# A nanobody against RNA polymerase subunit omega

The target is DNA-directed RNA polymerase subunit omega from a Nitrospinota bacterium.

Target sequence: MFDIKLYSQALDVIPQHYVLVNVMVARMRQLQGGAEPLVESENASLFDIALREIVEGKIVGKQIVEPQKPTLTLKAEHLE

Starting nanobody, numbered sequentially along the chain: QVQLQESGGGLVQAGGSLRLSCAASGSSFSDYLMGWYRQAPGKQRELVAVIALGIITYADSVKGRFTISRDNAKNTVYLQMDSLRPEDTAVYYCNALPLRIGGDEYWGQGTQVTVSS

Predicted complex (target, then binder):
């Protein structure tokens, strides 16, 4: 289930599409691995859960940065 | 059980084109966020392109040169790579990330793309 309005709201928080998608995907992997959703998640896809967590300010880059790319994630600015 | 098979890699001169394919067996792509990643020697795997749910996103280094697309009837995702550069040399991996809680993530075995000057 895709909510285009929710994606647009998430862009207001993370305005760089590539950065937003990387944050979303990293969070989706955490949720798939058993992490507790930080928002109401009944009948929601992992995609929508991650987006709503971003929109509601429940997750930030700090929660995502550490596992994969300690310094390369800070270089994500050049990916815009 | 889902298997992803990449194809279409190879050696190409700079400025050339390749089209990568990722065919899935065992399940429909409609339940997954599909993407292409690449890993160059000595570097970490990076997201190249994602296609899901009306969203298409590219890494800045490939934007305007690469095009991701999907054919749901063939259960296949494509990456059209134009204006190739030596820095695009990498193993390219197809990825299927489940949209539902409790699903499994799948990776292909990878296809080598080598771009010579």
């Amino acid at each position: 289930m895709f909510d285009i309005k929710l994606y647009s709201q998430a862009l207001d928080v993370i305005p760089q599409h590539y950065v937003l998608v990387n944050v979303m995907v990293a969070r989706m992997r955490q949720l798939q691995g058993g992490a507790e959703p930080l928002v109401e998640s009944e009948n929601a896809s992992l995609f929508d859960i991650a987006l709503r967590e971003i929109v509601e300010g429940k997750i930030v880059g700090k929660q995502i940065v550490e596992p994969q790319k300690p310094t390369l994630t800070l270089k994500a600015e050049h990916l815009e | 059980q889902v298997q992803l098979q990449e194809s279409g890699g190879g050696l190409v001169q700079a400025g050339g084109s390749l089209r990568l394919s990722c065919a899935a067996s065992g399940s429909s792509f409609s339940d997954y966020l599909m993407g292409w990643y690449r890993q160059a020697p000595g570097k970490q795997r990076e997201l190249v392109a994602v296609i899901a749910l009306g969203i298409i996103t590219y890494a800045d280094s490939v934007k305007g040169r690469f095009t991701i697309s999907r054919d749901n009837a063939k259960n296949t995702v494509y990456l059209q790579m134009d204006s190739l550069r030596p820095e695009d040399t990498a193993v390219y991996y197809c990825n299927a990330l489940p949209l539902r809680i409790g699903g499994d993530e799948y990776w292909g075995q990878g296809t080598q793309v080598t771009v010579s000057s």

All structures and outcomes here are computed predictions, not experimental measurements.

## Around the target's R29

The first variant changes the binder with T57→L and E105→Q. T57, in CDR2, rests against the target's H17, Y18 and V21, while E105, in CDR3, forms a salt bridge with the target's R29. With both mutations, the nanobody may well bind far less tightly than the starting design, which remains the working design. No reliable pose emerges. Glutamine lacks the charge for a salt bridge and leucine needs more room than threonine, so either could be responsible.

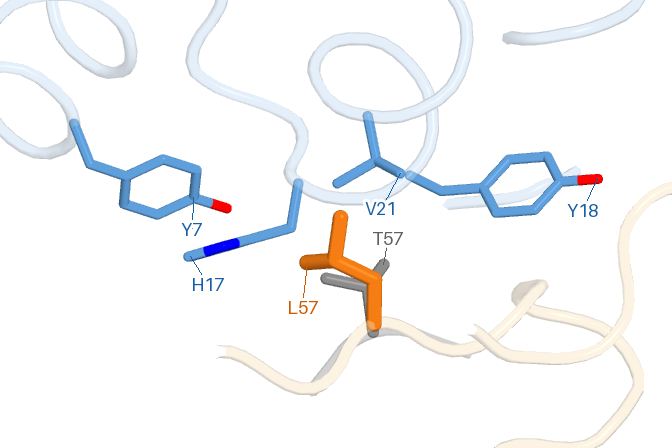
T57→L overlaid on the starting pose near the target's Y7, H17, Y18 and V21, with the old side chain gray, the new one orange and target residues blue. These views use one predicted model apiece and draw its polar contacts as dashes; only those that persist from model to model count as bonds in the text.

Next come N95→S and I101→K, both in CDR3. N95 hydrogen-bonds to the target's R29, and I101 leans on the target's L46. The prediction is essentially no change in binding, and neither is kept. S95 has no steady contact, which suggests that this hydrogen bond is dispensable. K101 still meets L46, probably through the hydrocarbon part of its side chain.

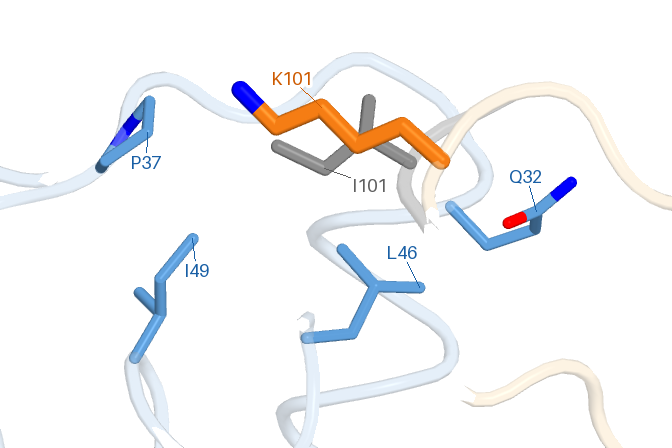
I101→K beside the target's Q32, P37, L46 and I49.

N95→W replaces the same hydrogen-bonding asparagine, and D104→H changes a CDR3 residue that only grazes the target's Q32. For the binder carrying both, predicted association is disfavored relative to the working design. W95 reaches the target's V25, but the binder's L97 loses contact with R29, and H104 stays peripheral. Since serine was tolerated at 95, tryptophan's bulk is a likelier problem than the missing hydrogen bond.

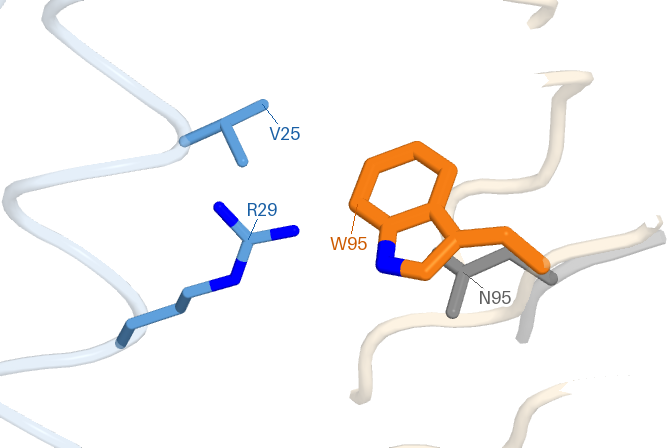
N95→W with the target's V25 and R29.

## The hydrophobic contacts of CDR2 and CDR3

L53→G removes a CDR2 side chain that lies against the target's F2, and I101→F enlarges the one touching the target's L46. Predicted affinity improves, and this becomes the working design. G53 hardly reaches F2, whereas F101 spreads across the target's P37, L46 and I49. An aromatic ring suits such a nonpolar patch, but glycine may also help by letting CDR2 settle differently, so the credit cannot be assigned.

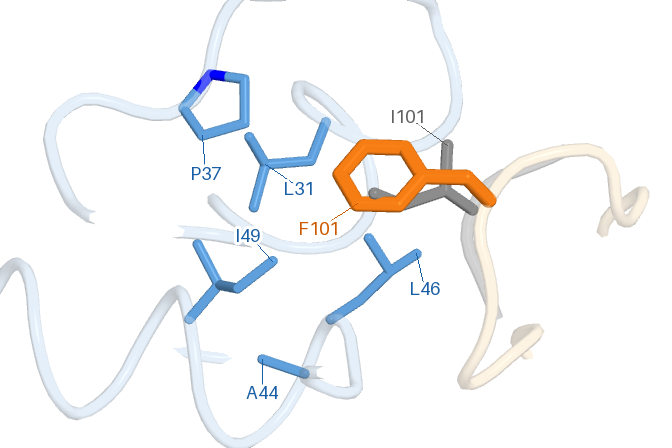
I101→F among the target's L31, P37, A44, L46 and I49.

The next variant combines Y58→H and L97→Y. Y58, in CDR2, only brushes the target's Y18, while L97, in CDR3, sits against the target's V25, M28 and R29. Were the binder to take on both, the expected result would be a large loss of binding. The complex has no dependable pose. Tyrosine may be too large for the space leucine fills, although the histidine could contribute too.

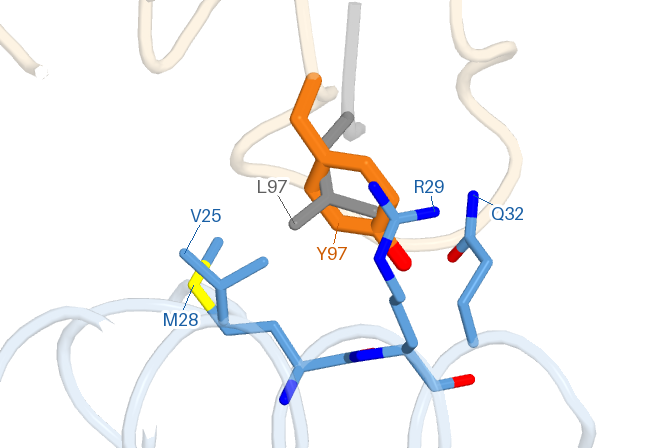
L97→Y with the target's V25, M28, R29 and Q32.

A52→I and T57→P both fall in CDR2. A52 touches the target's F2 and F47, and T57 touches the target's H17, Y18 and V21. One would expect this variant to bind about as tightly as the working design, and it is not adopted. I52 adds a contact with V21, but P57 gives up Y18 and the binder's I55 loses F47. The gains and losses may simply cancel.

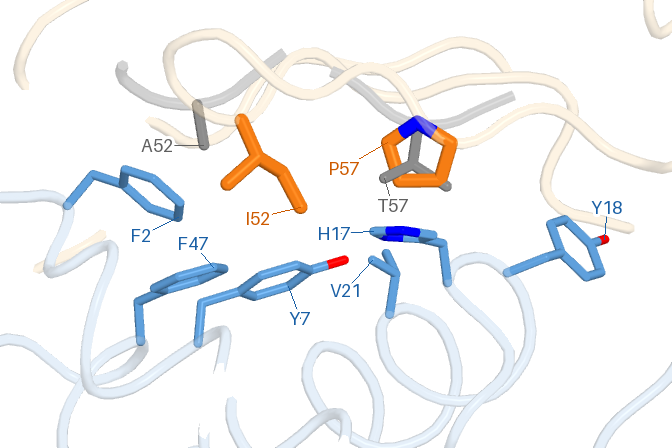
T57→P and A52→I near the target's F2, Y7, H17, Y18, V21 and F47.

Y58→F removes a hydroxyl from the residue skimming the target's Y18, and F101→I undoes the ring that covers the target's P37, L46 and I49. This variant may well bind as tightly as the working design, which retains Y58 and F101. F58 remains marginal, and I101 reaches only L46. Unless F58 compensates, the ring's wider reach is not essential, and L53→G may account for some of the earlier gain.

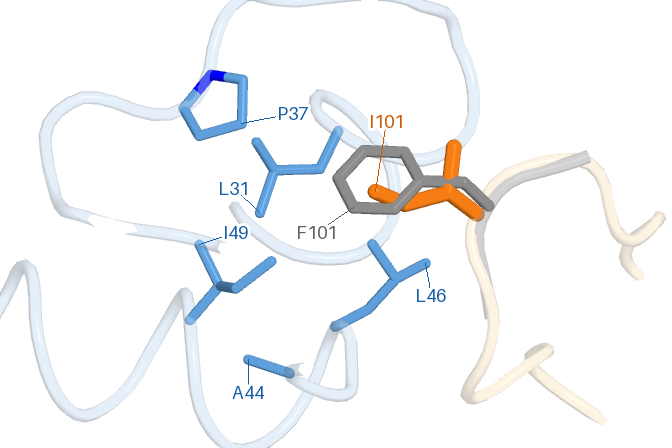
F101→I among the target's L31, P37, A44, L46 and I49.

## Polar contacts and their neighbors

Y58→H returns, now with N95→L. In the working design, Y58 only just reaches the target's Y18, and N95 only just reaches the target's R29. The prediction is a much worse binder. H58 stays marginal and L95 finds no steady partner. The binder's L33 gains the target's V25, but the framework residue Y37 loses its hydrogen bond to R29, and E105 no longer packs against that arginine. Leucine may disturb this polar cluster, though both variants containing H58 have fared badly.

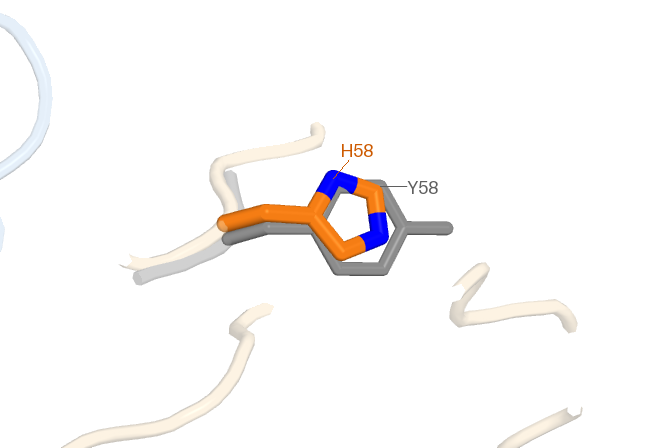
Y58→H, with no target residue close enough to be drawn.

P98→I and R100→T alter CDR3, where P98 rests on the target's Q32 and R100 has only a glancing contact with the target's L46. Predicted affinity worsens sharply, and no trustworthy pose is found. Proline restricts the backbone, so replacing it may unsettle the loop that presents L97 and L99 to the target. An effect of losing the arginine cannot be excluded.

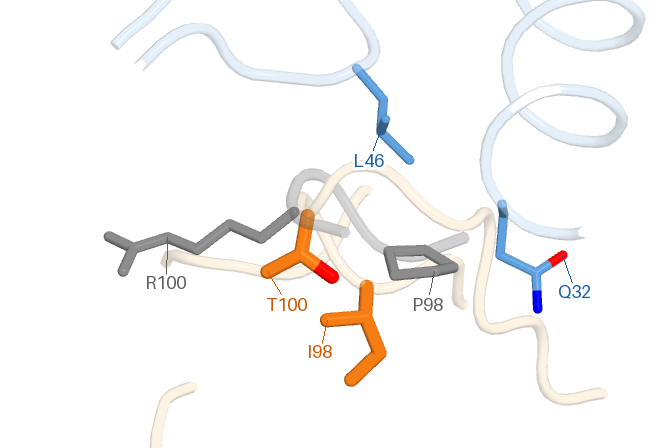
P98→I and R100→T overlaid on the working design's pose near the target's Q32 and L46.

A59→W replaces a small CDR2 residue lying against the target's Y18, and E105→Y replaces the salt-bridge partner of the target's R29. Together they would be expected to cause a large loss of binding. Again there is no reliable pose. Tryptophan may not fit beside Y18, and tyrosine cannot balance the arginine's charge. Both variants that remove E105 do very poorly, although each carries a second bulky mutation.

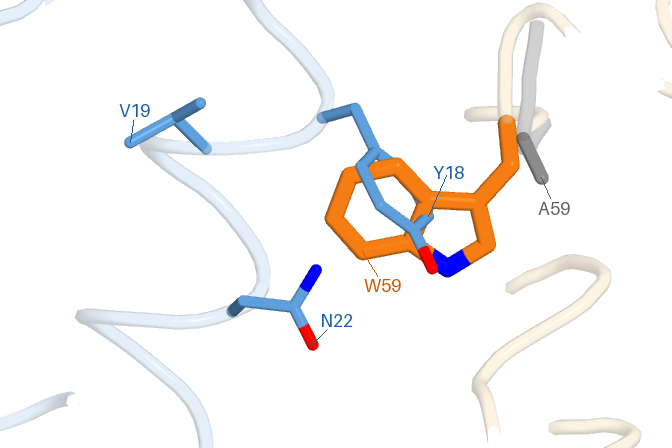
A59→W overlaid on the working design's pose near the target's Y18, V19 and N22.

## CDR2 against the target's H17, Y18 and V21

A52→N puts a polar group where alanine meets the target's F2 and F47. It comes with T57→S, which trims a methyl from the residue touching the target's H17, Y18 and V21. One would expect this variant to bind more weakly than the working design. N52 keeps only F47, and S57 keeps only V21. Both mutations probably give up useful nonpolar packing.

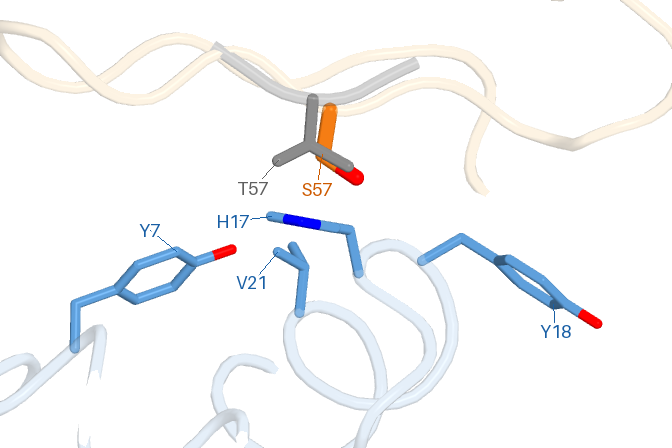
T57→S near the target's Y7, H17, Y18 and V21.

I55→V shortens a CDR2 side chain that contacts the target's I4, Y7 and F47, while T57→M lengthens the one on the target's H17, Y18 and V21. The pair may well bind far less tightly than the working design. V55 now touches F2 and Y7, M57 touches Y7 and V21, and the binder's L33 loses F47. With two contacts to that ring gone, the loop appears to have shifted, perhaps to accommodate methionine.

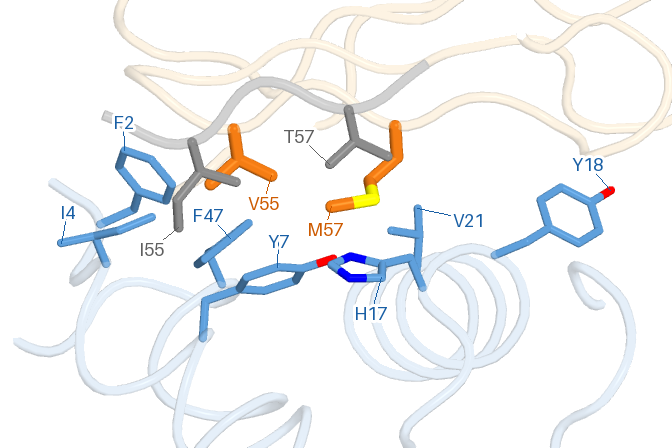
T57→M and I55→V near the target's F2, I4, Y7, H17, Y18, V21 and F47.

L33→T changes the CDR1 residue resting on the target's F47, and T57→F places a ring where threonine meets the target's H17, Y18 and V21. The computed outcome is a far worse binder, without a dependable pose. Threonine offers F47 less nonpolar surface than leucine does. Leucine, methionine and phenylalanine at 57 have now all accompanied large losses, which suggests limited room there.

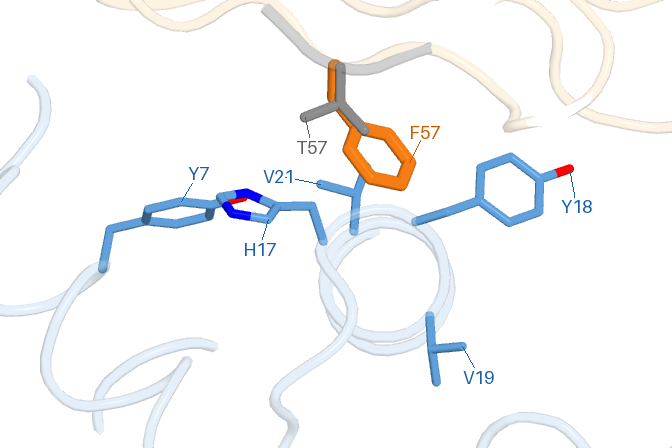
T57→F overlaid on the working design's pose near the target's Y7, H17, Y18, V19 and V21.

T57→P revisits that same site, this time with G103→D in CDR3, where the glycine backbone hydrogen-bonds to the target's Q32. Predicted association is favored over the working design, and both mutations are carried forward. P57 contacts the target's H17 and V21, and D103 preserves the backbone bond. The binder's L33 gains the target's F2, and its framework residue L47 gains V21. Compact proline may allow closer seating, and both mutations could stiffen their loops. Proline brought no net gain alongside A52→I, however, so it cannot take sole credit.

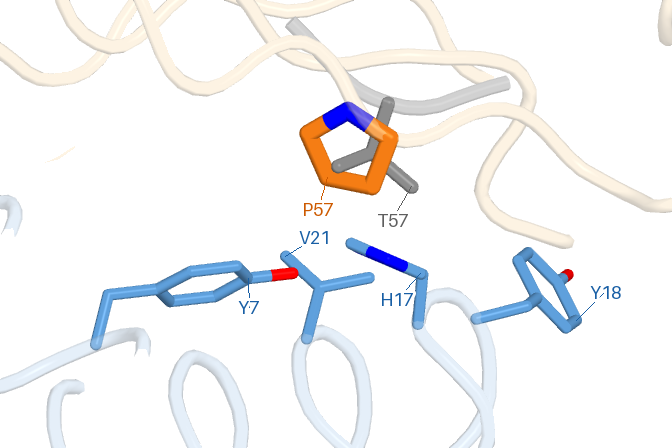
T57→P near the target's Y7, H17, Y18 and V21.

## Packing around the target's F2, M28 and F47

A59→M extends the side chain on the target's Y18. L99→I reshapes a CDR3 residue that touches the target's F2 and makes a backbone-to-backbone hydrogen bond with the target's L46. Predicted affinity worsens. Both new residues keep the old contacts, so these do not explain the result. The binder's L33 and A52 both lose the target's F47, however, suggesting that one mutation or both disturb the packing around that ring.

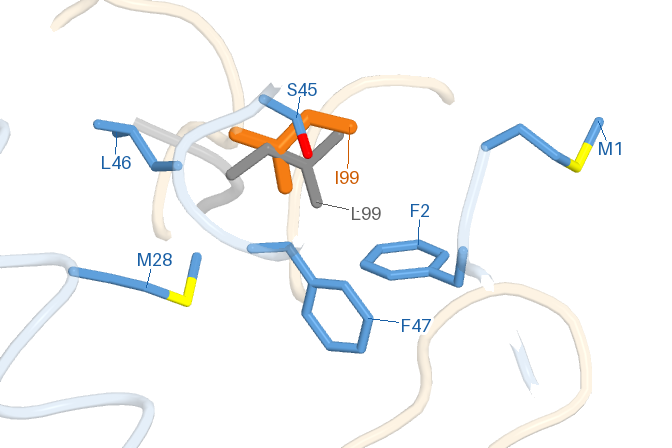
L99→I near the target's M1, F2, M28, S45, L46 and F47.

L97→F enlarges the residue on the target's V25, M28 and R29, and D104→N neutralizes one at the fringe of the target's Q32. Were the binder to adopt both, a large loss of binding would be expected. F97 trades V25 for Q32, while N104 remains peripheral. The binder's Y37 and N95 lose their hydrogen bonds to R29, and its L33 loses the target's F2. As with tyrosine, a ring at 97 seems to fit poorly, although neither was tried alone.

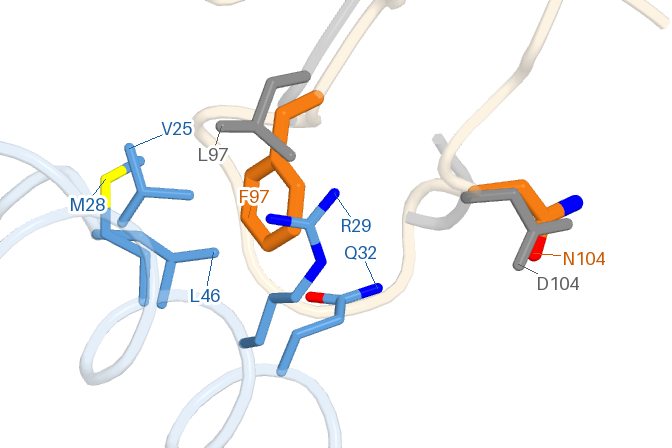
L97→F and D104→N near the target's V25, M28, R29, Q32 and L46.

## What the target wants from a binder

The best design carries L53→G, T57→P, I101→F and G103→D. It is predicted to bind far better than the starting nanobody, and its modelled interface is confident.

Final sequence: QVQLQESGGGLVQAGGSLRLSCAASGSSFSDYLMGWYRQAPGKQRELVAVIAGGIIPYADSVKGRFTISRDNAKNTVYLQMDSLRPEDTAVYYCNALPLRFGDDEYWGQGTQVTVSS

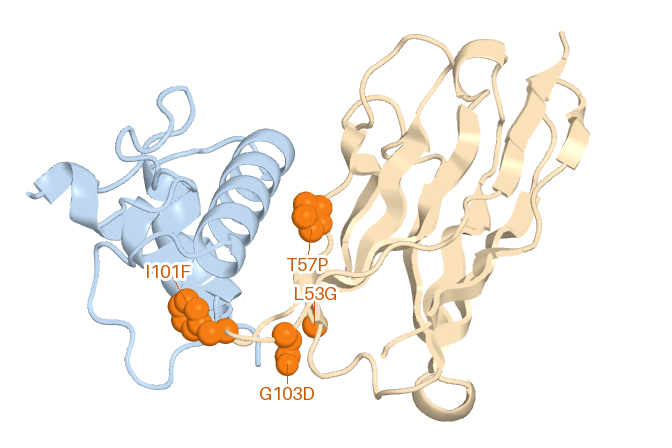
The final complex, with the target pale blue, the binder pale orange and the side chains that differ from the start as orange spheres.

The predictions favor modestly sized nonpolar side chains over the target's hydrophobic surface. The binder's L33, A52, I55 and L99 gather around the target's F2 and F47, while its L47, V50, P57 and A59 cover the target's H17, Y18 and V21. Position 57 does best with something compact, proline or threonine, and 53 needs no side chain. Leucine at 97 suits the target's V25, M28 and R29, with proline beside it at 98. Position 101 is more forgiving: phenylalanine reaches the target's L31, L46 and I49, but isoleucine and lysine are also tolerated.

On the polar side, the predictions favor surrounding the target's R29 with an acidic residue at 105, the hydrogen-bonding Y37, and a small polar residue at 95. They also favor preserving the backbone hydrogen bonds from the binder's 47, 99 and 103 to the target's Y18, L46 and Q32, respectively.

The changes to avoid are larger side chains at 57, 59 and 95, rings at 97, histidine at 58, loss of E105 or P98, and anything that thins the packing on the target's F47. Because every variant pairs two mutations, these preferences are inferences, firmest where several variants agree.